# Side-chain changes in a minibinder against an Hpt domain-containing protein

The target was an Hpt domain-containing protein from Desulfovibrionaceae.

Target sequence: MIHEGKNLINLSRMLERFDHDRELVDEVVAVFVSETPERVRRLADAAKQGDMEQLVRLAHSLKGVCGTMHAEPLRELSYQVEMAARAGDAQVAGELIPQLLAMLGELSHYLETAAAGDLPSG

Starting binder sequence: MMTPEEEREEKERSATTAKSLMELIKGRAAITGQSPAEVLENKPLREAYERYVADHPELKEEFERQ

The predicted pose of the binder on its target:
Amino acid sequence: MIHEGKNLINLSRMLERFDHDRELVDEVVAVFVSETPERVRRLADAAKQGDMEQLVRLAHSLKGVCGTMHAEPLRELSYQVEMAARAGDAQVAGELIPQLLAMLGELSHYLETAAAGDLPSG
Amino acid sequence: MMTPEEEREEKERSATTAKSLMELIKGRAAITGQSPAEVLENKPLREAYERYVADHPELKEEFERQ
């Protein structure tokens, strides 16, 4: 149905990074999906409040997690938000945040539905 | 039977996995406000930490300093 999510993460490289430990990868994905609503809320709140220090922390955290998961588009966008926030550029950070939140939601939805679809389609 | 080269390669892969796990724990700590020890109250993450980090004392020390 929605194939944009598979372009947001390289699951084969994620498996390689985690030693082909499927159980660990499944847990990392589940943790990421479970954390997404809180990440969305905190990022949106920090942007709304103009809290650049918090945006730096949140974007840096998301960048790191995406890097370990091989979710490169979201990692790059998180990096851009982090840099704008470090520079104090509230206008650029504010312009990037809706894109970041949309992509974060798309990735999380893809991971949640891809895991749910593995069994019924077989 | 593992040769010395195969043993070295396995340790390098394990170190990469351990580093990636440490980054995930750090990321979770940042979003929740928890210490790394509190993040590891999640049993699957603690089991993975013990499985992958225990054999890399330099990484374990680095993690504990954060």

All structures and outcomes were computed rather than measured, with each effect judged by comparing predicted interfaces.

## Arginine in place of Ile31

The first candidate put arginine in place of the binder's Ile31, and predicted binding was weaker than for the starting design, which remained the template, the best design so far. From helix 1, isoleucine had rested against target Arg39 and Arg42, its backbone hydrogen bonding to the latter. The candidate could not be placed reliably, so repulsion between arginines was only a plausible explanation.

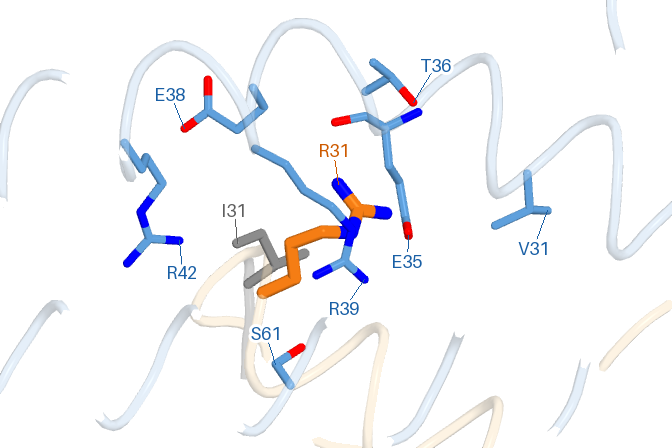
Arginine (orange) in place of Ile31 (gray), overlaid on the template's pose, with target residues including Arg39 and Arg42 in blue. Only one of the repeated predictions is pictured each time, with dashes for its possible hydrogen bonds; the discussion ignores those that don't recur across predictions.

## Valine in place of Thr17

With valine in place of Thr17 in helix 1, the modelled interface improved, and this candidate became the template. Threonine had touched target Phe18 and hydrogen bonded to the backbone of target Arg17. Valine kept only the Phe18 contact, where a methyl group may have suited the aromatic ring better than a hydroxyl. Elsewhere, binder Arg13 met target Asp19, while binder Ser20 and Ile31 lost their packing against target Thr68 and Arg42, respectively.

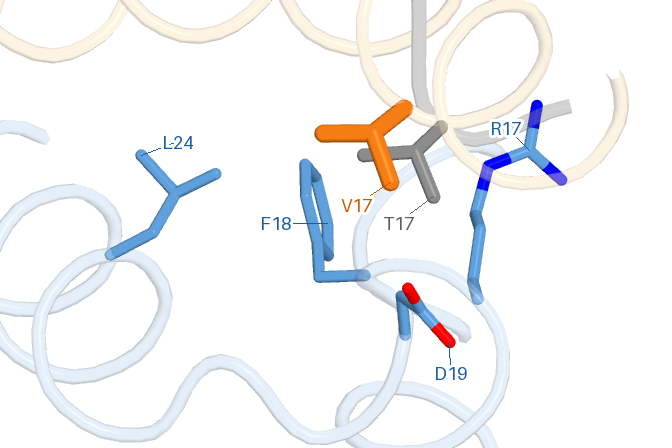
Valine in place of Thr17, beside target Arg17, Phe18 and Asp19.

## Glutamate in place of Ala30

Glutamate in place of Ala30 had a positive predicted effect and was carried forward. Alanine, in helix 1, had scarcely reached target Ser61, whereas the longer side chain lay against it. Binder Ser20 also regained target Thr68, and Ile31 its packing with target Arg42, so the benefit may have been partly indirect.

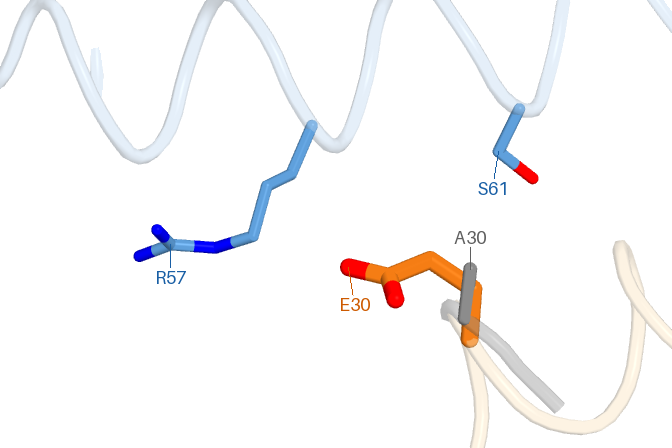
Glutamate in place of Ala30, near target Arg57 and Ser61.

## Leucine in place of Ile31

A candidate with leucine in place of Ile31 was predicted to bind more weakly and was set aside. Isoleucine had nestled among target Glu35, Glu38, Arg39 and Arg42, charged residues whose carbon stems offer nonpolar surface. Leucine kept the backbone hydrogen bond to Arg42 but no longer packed against that residue, suggesting that the side chain's branch point mattered.

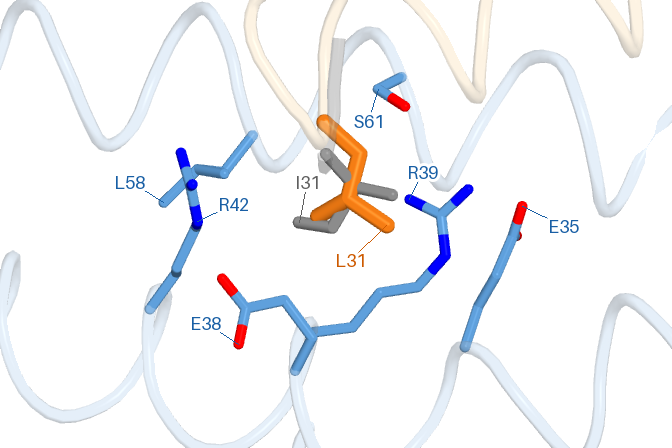
Leucine in place of Ile31, among target Glu35, Glu38, Arg39 and Arg42.

## Alanine in place of Ser20

Alanine in place of Ser20, in helix 1, was expected to hurt, so the template kept serine. Serine had hydrogen bonded to target Arg17 and touched target Phe18 and Thr68. Lacking a hydroxyl, alanine simply leaned on Arg17 and Phe18, and the missing bond was a likely cost. Binder Glu23 also parted from target Thr68, and binder Ile31 from target Glu38.

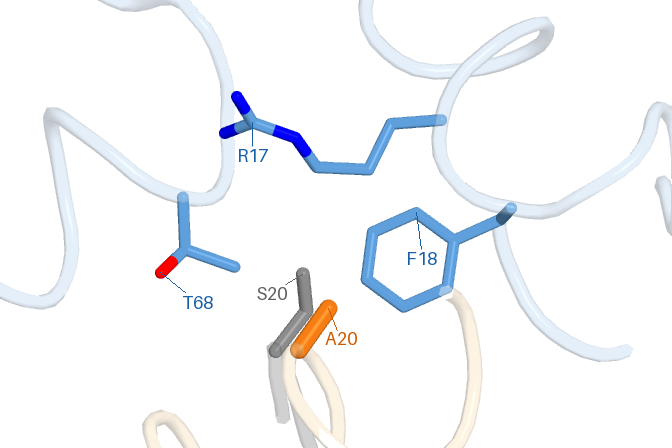
Alanine in place of Ser20, with target Arg17, Phe18 and Thr68.

## Valine in place of Thr16 and alanine in place of Gly27

Valine in place of Thr16 and alanine in place of Gly27 together made predicted binding stronger, and both entered the template. Position 16 only grazed target Arg17 before and after. Glycine's backbone hydrogen bond to target Ser61 gave way to faint contacts with target Arg39, Ser61 and Val65, while binder Glu23 and Glu30 lost their packing with target Thr68 and Ser61, respectively. These contacts did not explain the gain. Alanine may have steadied helix 1, but neither change was tested alone.

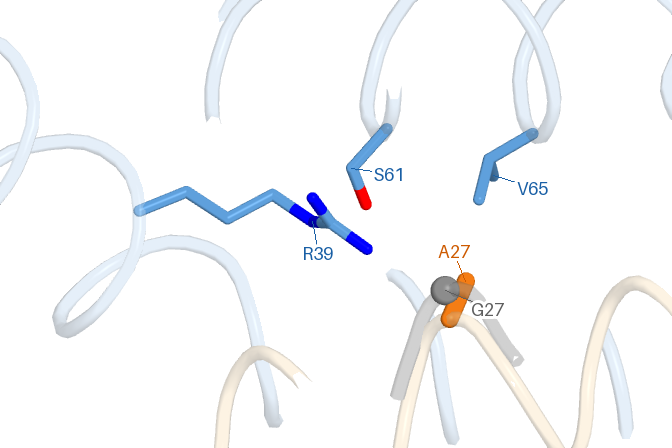
Alanine in place of Gly27, near target Arg39, Ser61 and Val65.

## Alanine in place of Ser20 and leucine in place of Ile31

When alanine in place of Ser20 was combined with leucine in place of Ile31, the modelled interface deteriorated sharply, and neither was kept. Position 20 lost its hydrogen bond to target Arg17, position 31 its packing against target Arg42, and binder Arg28 its hydrogen bond to target Ser34. Each change had been unfavorable on the previous template, so their costs probably accumulated.

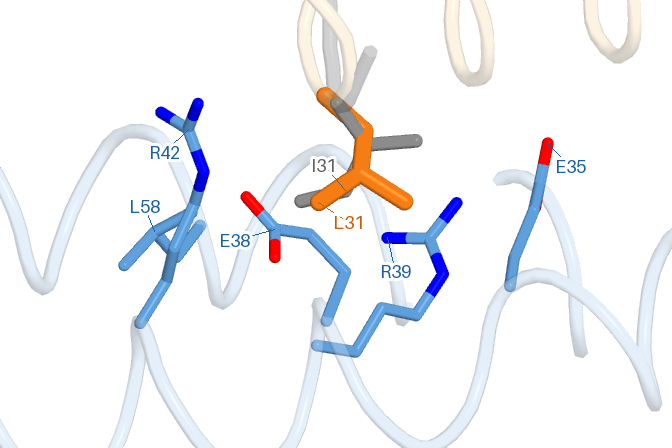
Leucine in place of Ile31 in the paired candidate, with target Glu35, Glu38, Arg39 and Arg42.

## Leucine in place of Ile31 and glutamate in place of Leu59

Pairing leucine in place of Ile31 with glutamate in place of Leu59 had a negative predicted effect, and the template stood. Position 59, in helix 4, made no lasting target contact in either form. Leucine again gave up packing with target Arg42, and binder Arg28 lost its bond to target Ser34, although binder Glu23 regained target Thr68. Position 31 seemed the likelier cause, given its earlier behavior alone.

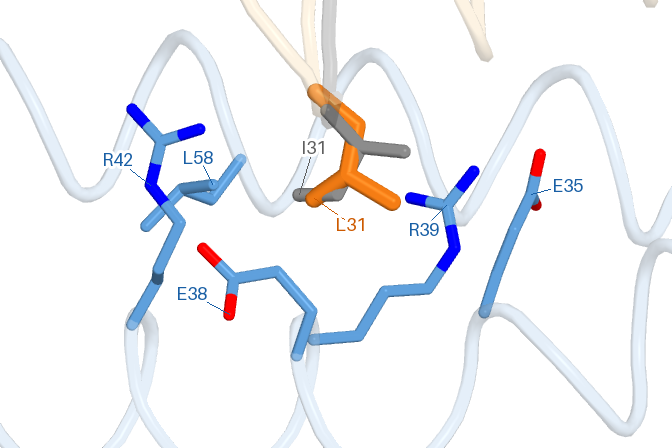
Leucine in place of Ile31, shown with target Glu35, Glu38, Arg39, Arg42 and Leu58.

## Alanine in place of Ser20

Tried alone on the current template, alanine in place of Ser20 weakened predicted binding and was dropped. Contact with target Phe18 survived, but the hydrogen bond to target Arg17 disappeared. With no losses elsewhere, this candidate pointed more directly to the value of the hydroxyl.

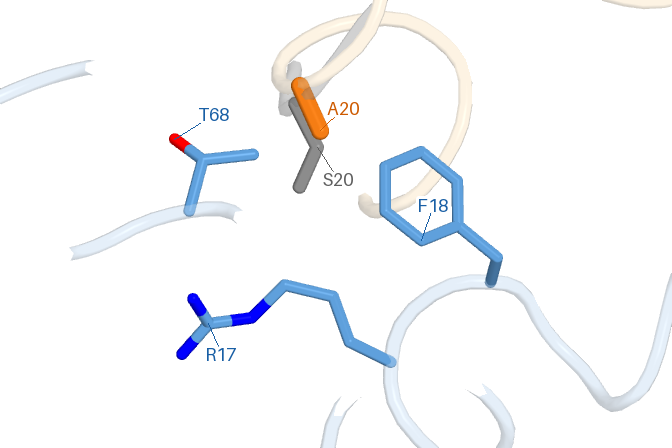
Alanine in place of Ser20, beside target Arg17, Phe18 and Thr68.

## Glycine in place of Ala48

Glycine in place of Ala48, in helix 3, was expected to hurt and was not retained. Alanine's methyl group had sat against target Leu24, which glycine hardly reached. Binder Asn42 and Leu45 also lost hold of target Glu27. Both the missing nonpolar contact and glycine's tendency to loosen helices could have contributed.

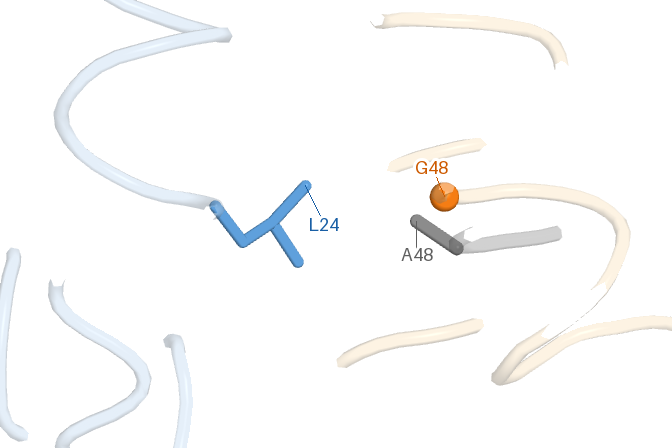
Glycine in place of Ala48, opposite target Leu24.

## Leucine in place of Ile31

With leucine in place of Ile31 as the sole change to this template, the modelled interface deteriorated, so isoleucine stayed. Leucine preserved the backbone hydrogen bond but lost packing with target Glu38 and Arg42. Binder Ala27 gained a backbone hydrogen bond to target Ser61, yet binder Arg28 released target Ser34, and binder Asn42 and Leu45 released target Glu27. A small difference in shape apparently carried across the interface.

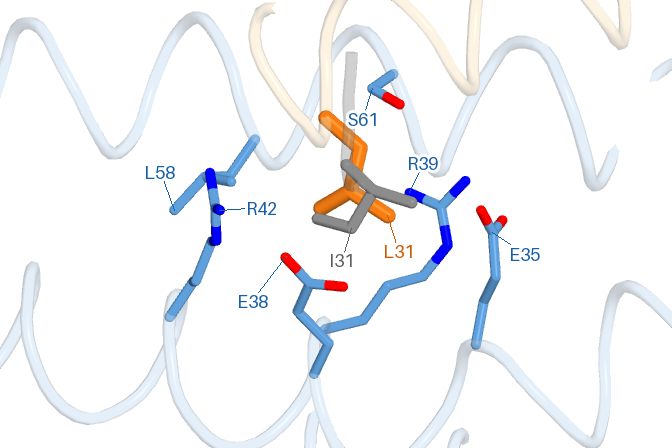
Leucine in place of Ile31, near target Glu35, Glu38, Arg39, Arg42 and Ser61.

## Leucine in place of Met2

Leucine in place of Met2 left predicted binding essentially unchanged, and the template kept methionine. Neither residue engaged the target consistently from this loop near the binder's amino terminus, which probably explained the indifference. Binder Glu23 picked up target Thr68 without evident benefit.

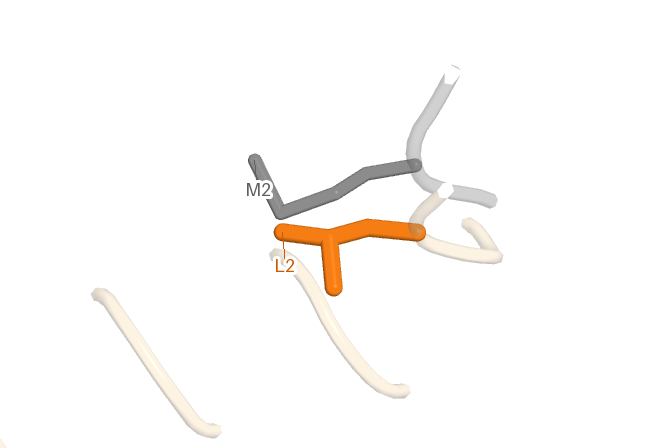
Leucine in place of Met2, with no target residue near enough to draw.

## Lysine in place of Arg51

The predicted effect of lysine in place of Arg51, in helix 3, was about neutral, and arginine was retained. Both formed a salt bridge with target Asp21, suggesting that positive charge mattered more than the group carrying it. Binder Glu23 again met target Thr68.

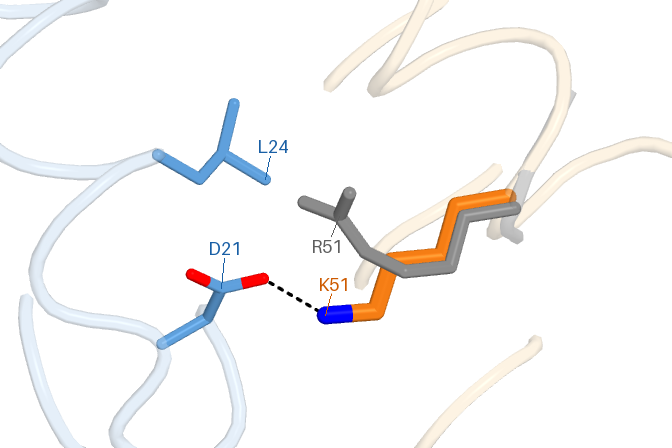
Lysine in place of Arg51, with target Asp21 and Leu24.

## Glutamate in place of Leu21 and phenylalanine in place of Leu24

A candidate carrying glutamate in place of Leu21 and phenylalanine in place of Leu24, both in the binder's helix 1, was predicted to bind much more weakly and was discarded. Binder Leu24 had fitted against target Phe18, Val28, Val65 and Thr68; the bulkier ring exchanged Phe18 for target Val31. Leu21 had brushed target Leu24, and glutamate brought a charge close to that residue and Phe18.

New contacts formed with target Arg17 and Asp19, while those with target Ser34 and Glu38 vanished. Crowding, a charge in nonpolar surroundings, or both may have been responsible.

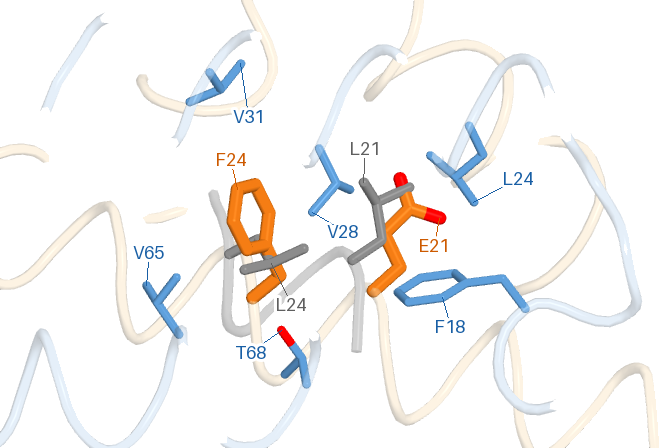
Glutamate in place of Leu21 and phenylalanine in place of binder Leu24, among target Phe18, Leu24, Val28, Val31, Val65 and Thr68.

## Tyrosine in place of Asn42

Tyrosine in place of Asn42, in a binder loop, made little difference to predicted binding and was not adopted. Asparagine's hydrogen bond to target Glu27 gave way to glancing contacts with Glu27 and target Val31. Binder Leu45 shifted from Glu27 to Val31, and binder Leu21 took over from Ala48 against target Leu24. Gains and losses may have roughly cancelled.

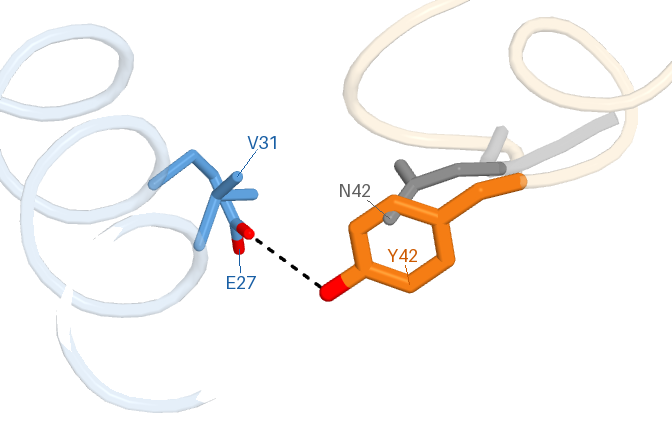
Tyrosine in place of Asn42, beside target Glu27 and Val31.

## Arginine in place of Leu21

Arginine in place of Leu21 had a strongly negative predicted effect, leaving the template as it was. Leucine had only skimmed target Leu24, and the candidate yielded no dependable arrangement from which to read new contacts. Since the candidate with glutamate here had also fared badly, albeit with another change, this position perhaps needed a nonpolar side chain to support the fold or the interface.

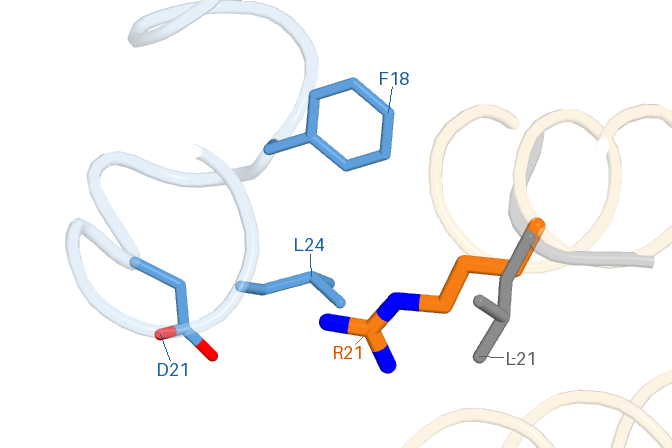
Arginine in place of Leu21, overlaid on the template's pose near target Phe18, Asp21 and Leu24.

## The resulting design and what the target wants

The best design overall carried valine in place of Thr16 and of Thr17, alanine in place of Gly27 and glutamate in place of Ala30. Its interface was modelled with confidence, and its predicted binding was far stronger than that of the starting design.

Final binder sequence: MMTPEEEREEKERSAVVAKSLMELIKARAEITGQSPAEVLENKPLREAYERYVADHPELKEEFERQ

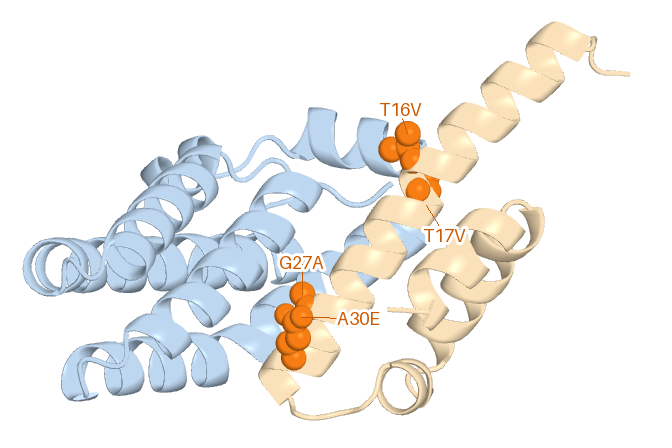
The whole final complex, with the target pale blue, the binder pale orange and the changed side chains as orange spheres.

Along the binder's helix 1, the predictions favored nonpolar side chains of moderate size: Val17 against target Phe18, Leu24 against target Phe18, Val28, Val65 and Thr68, and Ile31 among target Glu35, Glu38, Arg39 and Arg42. Polar contacts accompanied them, joining binder Ser20 to target Arg17, binder Arg13 to target Asp19, and binder Arg28 to target Ser34 and Glu35, although neither binder arginine was varied. Glu30 and the pairing of Val16 with Ala27 were also favored, despite little direct contact in the final model.

In helix 3, the predictions favored alanine over glycine at position 48, against target Leu24, and accepted either arginine or lysine at position 51, opposite target Asp21. Binder Tyr52 engaged both of those target residues, while binder Asn42, Pro44 and Leu45 met target Glu27.

The predictions disfavored leucine or arginine at binder position 31, loss of the hydroxyl at position 20, and arginine at position 21. Glutamate at 21 and phenylalanine at 24 were disfavored as a pair, with their separate effects unknown.